# Mutating a minibinder against a phage head-tail connector protein

The starting design is a 63-residue minibinder with two helices joined by a loop. Its target is the phage gp6-like head-tail connector protein from Rhodoblastus acidophilus.

Target sequence: MITVIEKASGQNLTTLATVLDELDASMDDSARLDRLIASVSSTIARFCNRTFALERVVETFDLSLRTDKLVLSRWPVTEVVSVMINGDTLAPSAWKLGVDGVVYLALPYLGVVEVDYRAGYVLPDSTDRTLPADIEQAALKLINLEWSSRGRDPLLRSEIVEGIGRTDYQVGGVAMPADVASLLAPYVLPGVA

Starting binder: MREQLEQLREEYQQLRLEFRRALFSGKLFNGDPDEAEAIHARFMARFKQLEEQIRELERELAQ

This is the structural model for those sequences.
Amino acid sequence: MITVIEKASGQNLTTLATVLDELDASMDDSARLDRLIASVSSTIARFCNRTFALERVVETFDLSLRTDKLVLSRWPVTEVVSVMINGDTLAPSAWKLGVDGVVYLALPYLGVVEVDYRAGYVLPDSTDRTLPADIEQAALKLINLEWSSRGRDPLLRSEIVEGIGRTDYQVGGVAMPADVASLLAPYVLPGVA
Amino acid sequence: MREQLEQLREEYQQLRLEFRRALFSGKLFNGDPDEAEAIHARFMARFKQLEEQIRELERELAQ
Repeated sequence: MITVIEKASGQNLTTLATVLDELDASMDDSARLDRLIASVSSTIARFCNRTFALERVVETFDLSLRTDKLVLSRWPVTEVVSVMINGDTLAPSAWKLGVDGVVYLALPYLGVVEVDYRAGYVLPDSTDRTLPADIEQAALKLINLEWSSRGRDPLLRSEIVEGIGRTDYQVGGVAMPADVASLLAPYVLPGVA
Repeated sequence: MREQLEQLREEYQQLRLEFRRALFSGKLFNGDPDEAEAIHARFMARFKQLEEQIRELERELAQ
């Protein structure tokens, strides 16, 4: 179980400035582009089954077998703040964060473990960004695809509503294009059990 | 049946560890892109299979 205790300021995988430059678009379209950036970012997060933005979270483990390795669900892990077992905070010497994002416990434990940690990427709206370029490229490809379909014939849109199996250029609910899916594949996480 | 569920949950955690180590080692990202995609797809298939087995047992135990 994961509880977010410090949310990111936003979830956008690219910036308006980058999109305006990429599309050679006008500031007159900024409101539409802002909505498109948010929609595409949300679609990519759903496709990858994850949150990309750096956030502070508490993850709870209910250990039924003695366990000395905790694989944290959010990745990449930048900092572990504390580890609590059965209501008692462990001394920092009782655990360490591996470079693999796994918390190694000095002793195996049973019961309820709570890990307070920071994980994710600093998004492109920050000068300290860490978001992989492949993810932003995927966002820009989807934005460009949707933007280039603007002004399509209203009769074509009507046919799409009436016809089954026609291509839907809306980001939500449409199959991911193959080249975008390939860029995102290494970042897709397993589904929630 | 409860012991089988605990075993599957342990296998799921071992698979999560294996996947994390593959990601960290760079083998998923630093080699041939087609090979990396195939390795990732095999992990996702293994996860899907275990998740389904766990859900099935959880439904049976809830009855």

Helix 1 lies across the target's V71, W75 and D100, while the loop and helix 2 meet its C-terminal stretch around P186 and P190. Every target residue named here is numbered above 63, so lower numbers belong to the binder. All structures and changes in binding come from computation, with nothing measured. Each mutant is compared with the parent, the best design up to that point.

## Mutant 1

The first replacement is R to Y at position 20 in helix 1. The arginine touches the target's V71, W75 and D100 and hydrogen-bonds to the backbone of L72 and G101.

The mutant ranks about level, so the parent stays. Tyrosine loses the hydrogen bonds but lies against V71, W75 and L189, which may compensate.

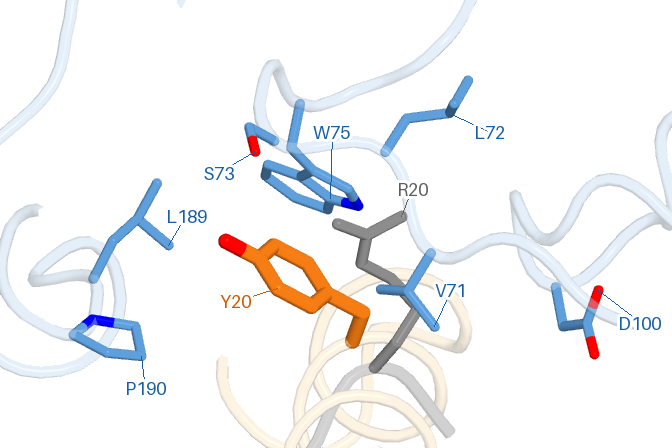
R to Y at position 20 near target V71, W75 and L189, with the old side chain gray, the new one orange and target residues blue. Throughout, dashed lines are the polar contacts of just the one model drawn; the discussion ignores those that don't recur across predictions.

## Mutant 2

Next is F to Y at position 24 in helix 1, where phenylalanine rests on the target's V99 and D100.

This is expected to help and becomes the parent. Tyrosine contacts W75, P76, D100 and G101 and hydrogen-bonds to the V77 backbone. The shifted ring or its hydroxyl could explain the gain.

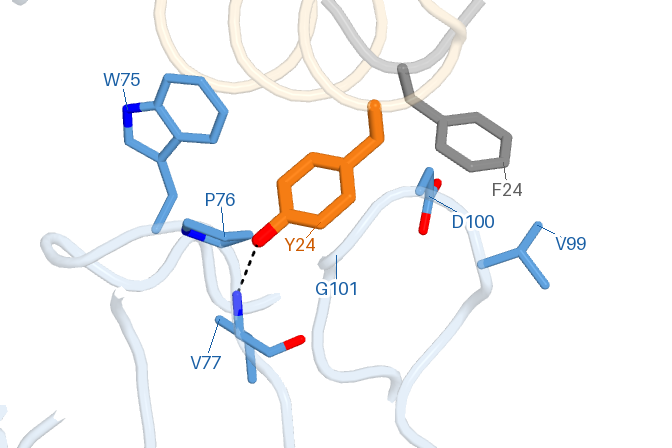
F to Y at position 24, with target W75, P76, V77 and D100.

## Mutant 3

L to N at position 23 changes a helix 1 residue that leans on the target's W75.

It ranks higher and is carried forward. Asparagine still touches W75, and the binder's R20 regains contact with that ring, but other contacts disappear and no clear explanation emerges.

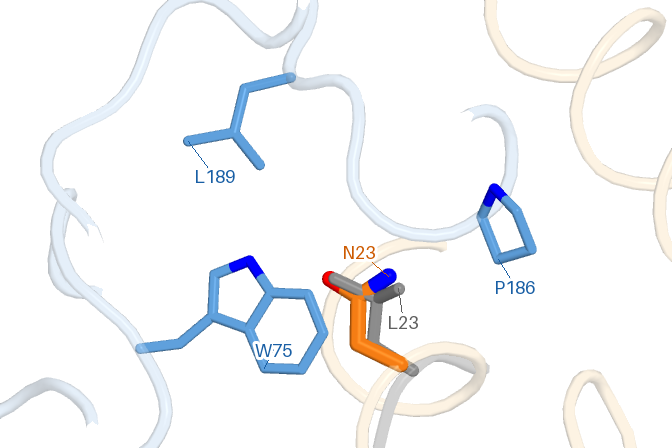
L to N at position 23, beside target W75.

## Mutant 4

This combines R to Y at position 9, E to K at position 10 and E to H at position 51. R9 has no consistent target contact, E10 touches L65, and E51 in helix 2 grazes G191.

The combination ranks far lower and is dropped. Y9 finds no steady partner, K10 keeps L65, and H51 meets A193. Removing acidic side chains might matter, but these contacts don't account for the loss.

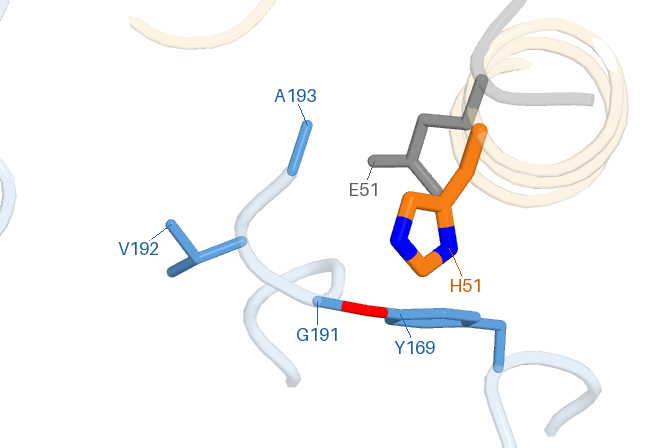
E to H at position 51, near target G191 and A193.

## Mutant 5

Helix 1 takes E to R at position 10 and R to H at position 16. E10 touches the target's L65, while R16 lies against V71 and hydrogen-bonds to its backbone.

The pair is expected to hurt badly, so the parent stands. R10 loses L65, and H16 leaves V71 for P190. Histidine may be too short for the backbone bond, though either replacement could be responsible.

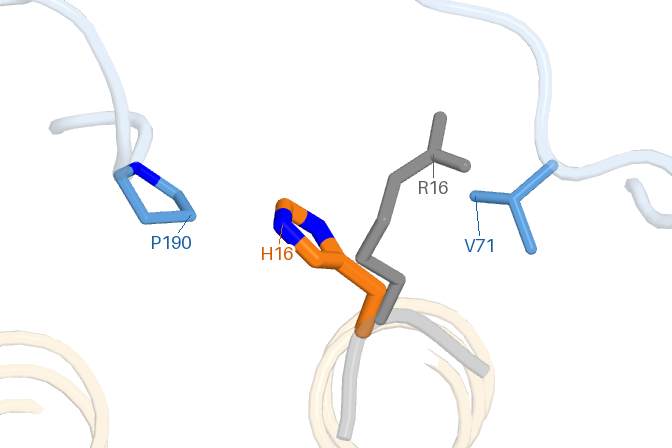
R to H at position 16, with target V71 and P190.

## Mutant 6

F to L at position 47 swaps the helix 2 ring that sits on the target's P190.

The mutant ranks much lower and is discarded. Leucine still reaches P190, but the binder's H40 loses P186. Aromatic faces stack well on proline, and a branched side chain probably supports this patch less well.

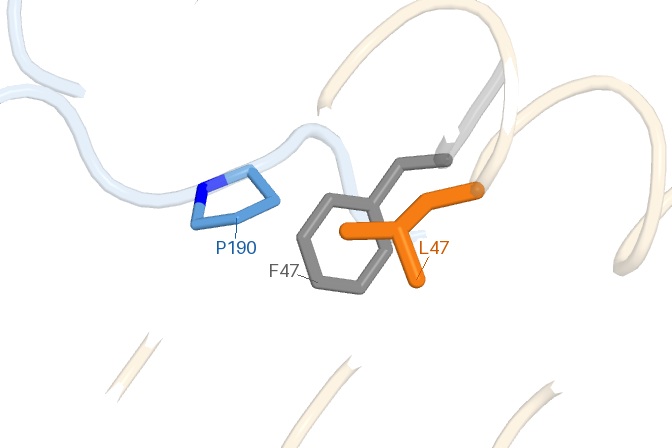
F to L at position 47, against target P190.

## Mutant 7

Here F to V at position 29 accompanies H to W at position 40. F29, in the loop, covers the target's P186 and Y187. H40, in helix 2, contacts A185, P186 and V188 and hydrogen-bonds to the backbone of A185 and V188.

Together they rank lower and are not kept. Both retain their neighbors, but W40 lacks the V188 bond. That loss or valine's smaller surface could be the cause.

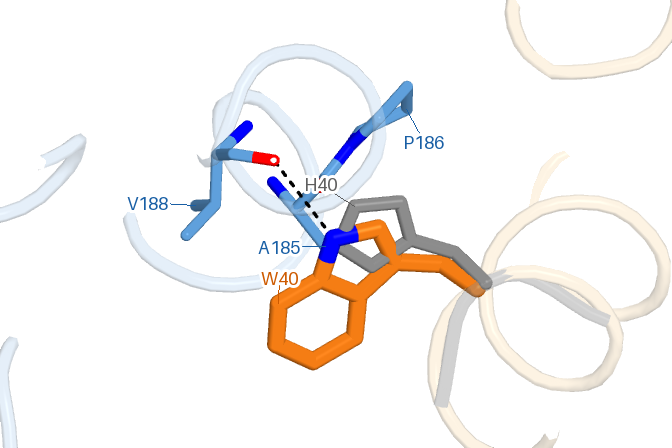
H to W at position 40, with target A185, P186 and V188.

## Mutant 8

R to A at position 20 trims a side chain that now touches the target's V71 and W75 and hydrogen-bonds to the L72 backbone.

This is expected to hurt, and arginine stays. Alanine touches only W75. The binder's F19 picks up W75 and L189, apparently too little compensation here.

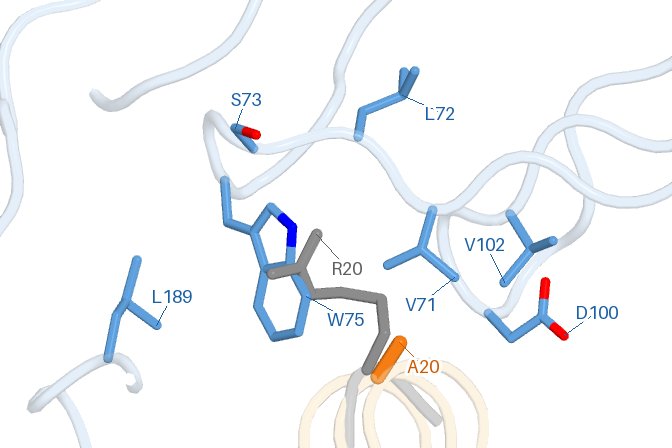
R to A at position 20, near target V71, L72 and W75.

## Mutant 9

The replacement is E to L at position 37 in helix 2. The glutamate touches and hydrogen-bonds to the target's S182.

It ranks below the parent and is set aside. Leucine contacts Y169 and A181 instead, and the binder's H40 loses P186. Giving up the S182 bond may be costly in this arrangement.

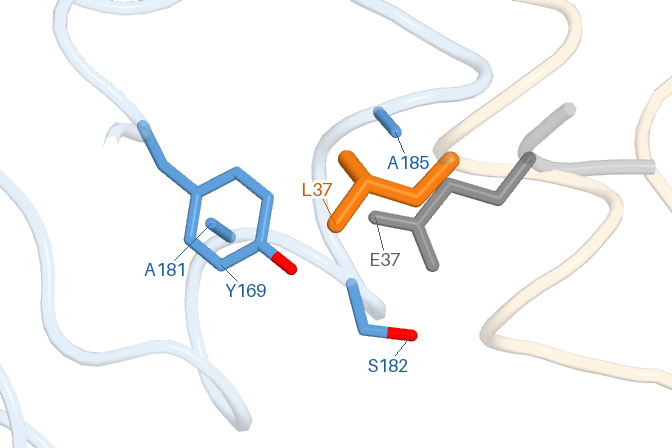
E to L at position 37, with target Y169, A181 and S182.

## Mutant 10

This mutant carries E to Q at position 10, R to A at position 20 and L to F at position 28. E10 touches the target's L65, R20 engages V71, L72 and W75, and the loop's L28 has no stable contact.

The set ranks higher, making it the new parent. Q10 keeps L65, A20 keeps W75, and F28 reaches P186. The binder's F19 gains W75 and L189, and its M44 gains L189. Since A20 alone ranks lower, the benefit presumably depends on one or both companions.

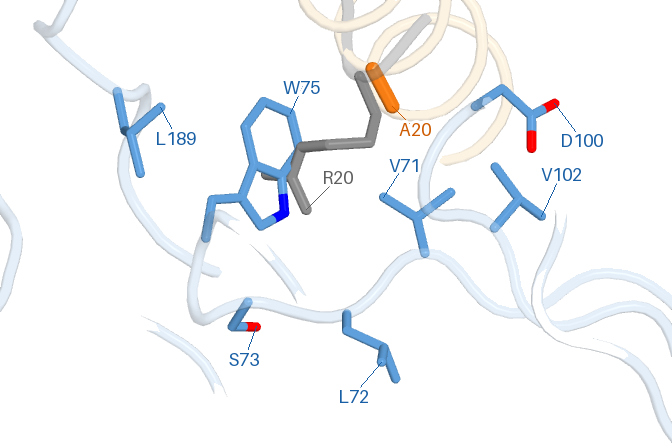
R to A at position 20, with target V71, W75 and L189.

## Mutant 11

F to Y at position 19 is paired with F to D at position 47. F19, in helix 1, contacts the target's W75, L189 and P190, and F47 also covers P190.

The result ranks far lower and is dropped. No reliable bound arrangement is predicted. Putting a charge against nonpolar P190 is a plausible cause, but Y19 may contribute.

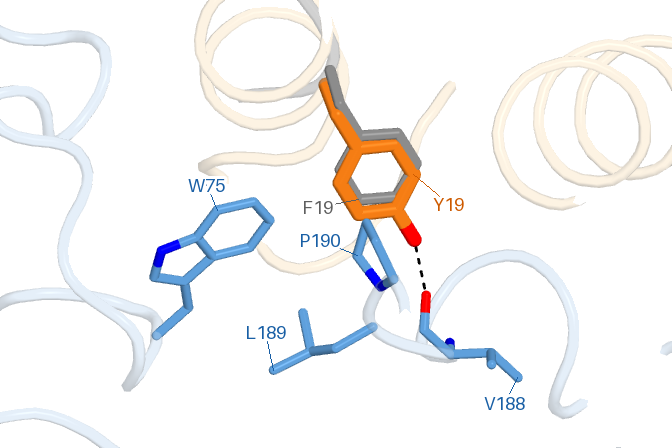
F to Y at position 19, near target W75, L189 and P190.

## Mutant 12

Helix 2 receives P to K at position 33 and E to L at position 37. Neither old residue holds a steady target contact in this parent.

The pair is expected to help, and both are kept. K33 has no regular partner, while L37 settles on P186. Unlike in mutant 9, there is no S182 bond to lose, which may favor leucine, though K33 could also matter.

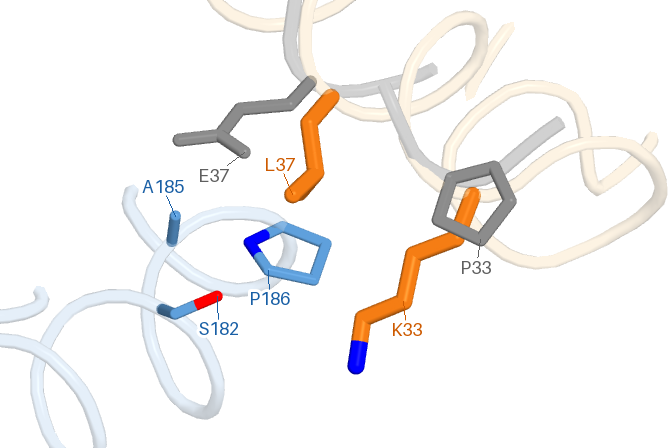
P to K at position 33 and E to L at position 37, with target S182, A185 and P186.

## Mutant 13

Y to F at position 24 removes the hydroxyl from a residue that contacts the target's W75, P76, D100 and G101 and hydrogen-bonds to the V77 backbone.

The ranking barely moves, and tyrosine stays. Phenylalanine loses only the hydrogen bond, suggesting that the ring's placement matters more than the hydroxyl in this background.

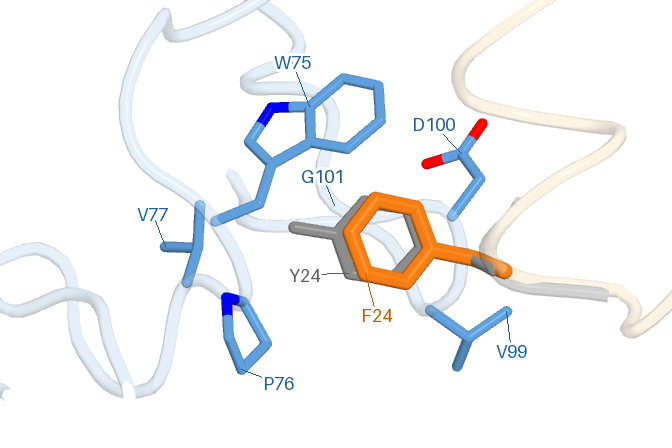
Y to F at position 24, with target W75, P76 and V77.

## Mutant 14

The replacements are F to S at position 29 and L to R at position 37. Both old residues touch the target's P186, and F29 also touches Y187.

This is expected to hurt, so neither is kept. S29 loses steady contact, while R37 hydrogen-bonds to the side chain and backbone of S182. Those bonds seemingly cannot make up for uncovering P186.

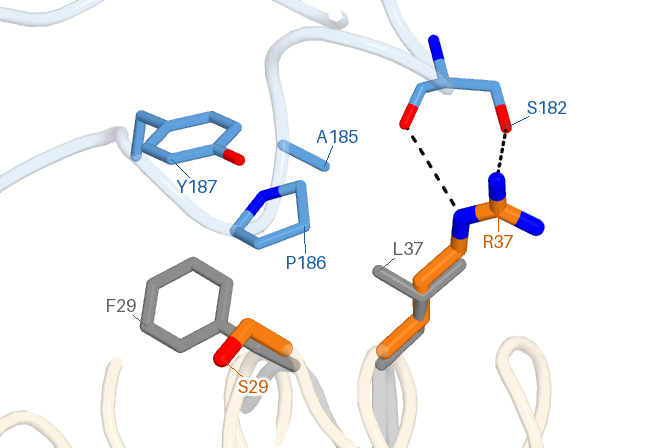
F to S at position 29 and L to R at position 37, with target S182, P186 and Y187.

## Mutant 15

This combines A to L at position 20, R to D at position 21 and H to M at position 40. A20 touches the target's W75. R21, in helix 1, forms a salt bridge with D100 and a hydrogen bond with Y104. H40 bonds to the A185 and V188 backbone.

The mutant ranks far below the parent and is dropped, with no dependable placement on the target. D21 could repel D100, and methionine cannot reproduce histidine's hydrogen bonds, but the effects can't be separated.

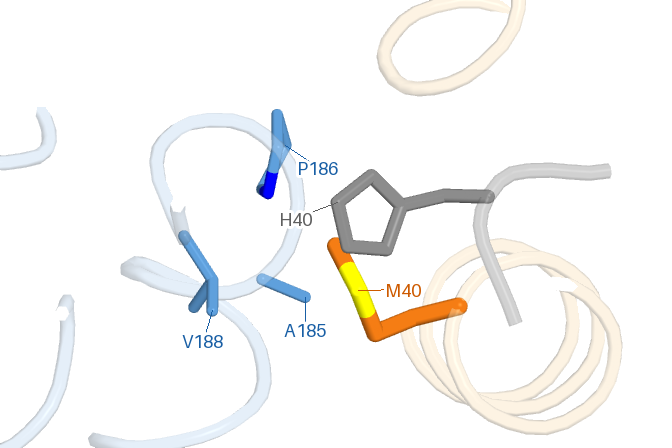
H to M at position 40, near target A185, P186 and V188.

## Mutant 16

Q to E at position 10 and A to R at position 20 restore starting residues. Q10 touches the target's L65, and A20 touches W75.

The reversal ranks lower, leaving the parent unchanged. E10 keeps L65 and R20 recovers V71 and the L72 bond, but the binder's F19 loses W75 and its Y24 loses P76. Arginine may crowd those rings, although the restored charge at position 10 could also count.

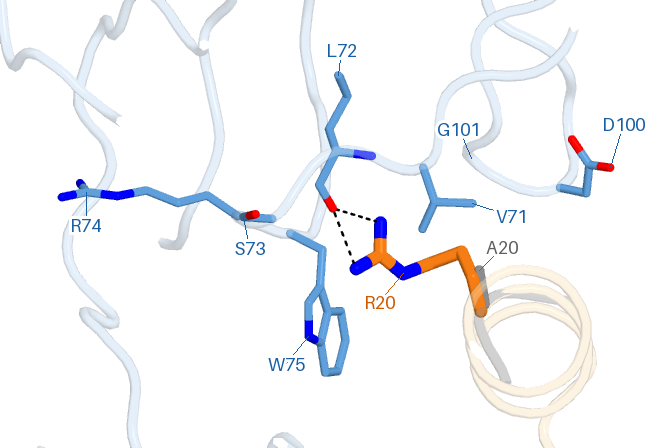
A to R at position 20, with target V71, L72 and W75.

## Mutant 17

E to D at position 51 shortens a side chain that now hydrogen-bonds to the target's G191 backbone.

Little change is expected, and glutamate stays. D51 has no lasting contact, but the binder's Y12 bonds to G191 and touches A193, perhaps offsetting the loss.

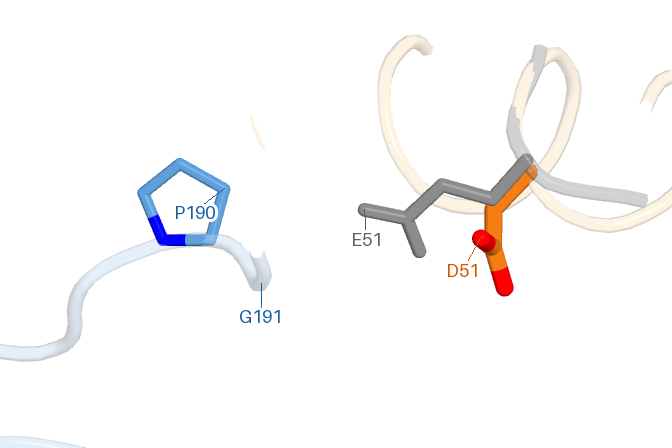
E to D at position 51, near target P190 and G191.

## Mutant 18

E to V at position 6 joins Y to F at position 24. E6, in helix 1, touches the target's L65, and Y24 sits among W75, P76, D100 and G101, bonded to V77.

The mutant ranks about the same and is not adopted. V6 loses L65, and F24 keeps everything except the V77 bond. Neither lost interaction appears essential.

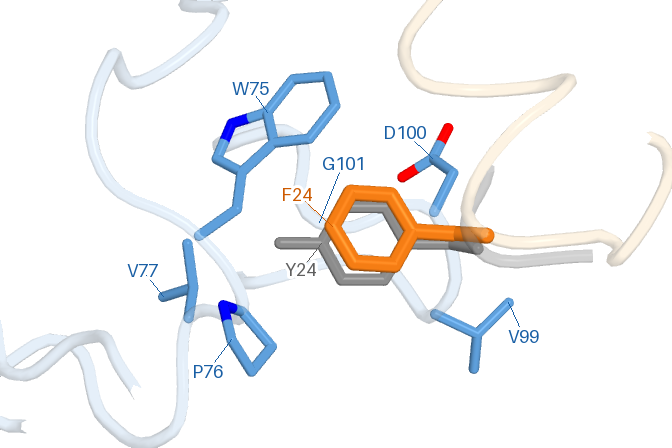
Y to F at position 24, with target W75, V77 and D100.

## The final design and what the target favors

The best design is mutant 12: MREQLEQLRQEYQQLRLEFARANYSGKFFNGDKDEALAIHARFMARFKQLEEQIRELERELAQ

It ranks far higher than the start, with a confidently predicted interface, and carries Q10, A20, N23, Y24, F28, K33 and L37.

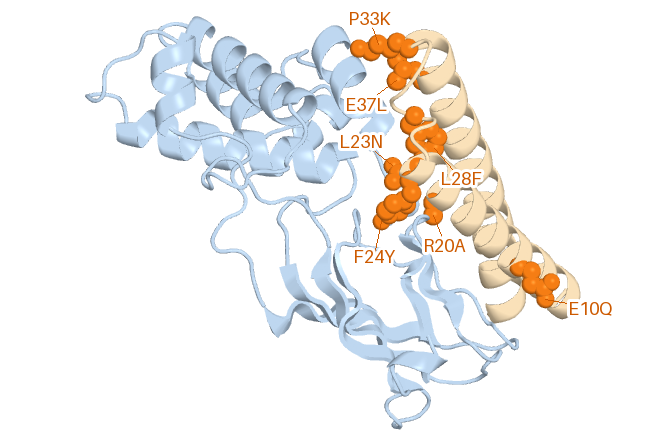
The final complex, with the target pale blue, the binder pale orange and side chains that differ from the start as orange spheres.

The predictions favor nonpolar cover for the target's prolines: F47 on P190, and F29 and L37 on P186. Around the target's W75, they favor F19 and an aromatic residue at position 24, with asparagine at position 23. A20 and L37 rank higher only in combination with other replacements, so context matters.

The polar residues to preserve appear to be R16 for the target's V71 backbone, R21 for D100 and Y104, and H40 for the A185 and V188 backbone, though each is changed only alongside other positions. Position 6 seems tolerant, and position 51 accepts either acid.

The clearest thing to avoid is losing the ring at position 47. Combinations that shrink F29, put an acid at position 21 or place a positive charge at position 10 are also predicted to bind less well.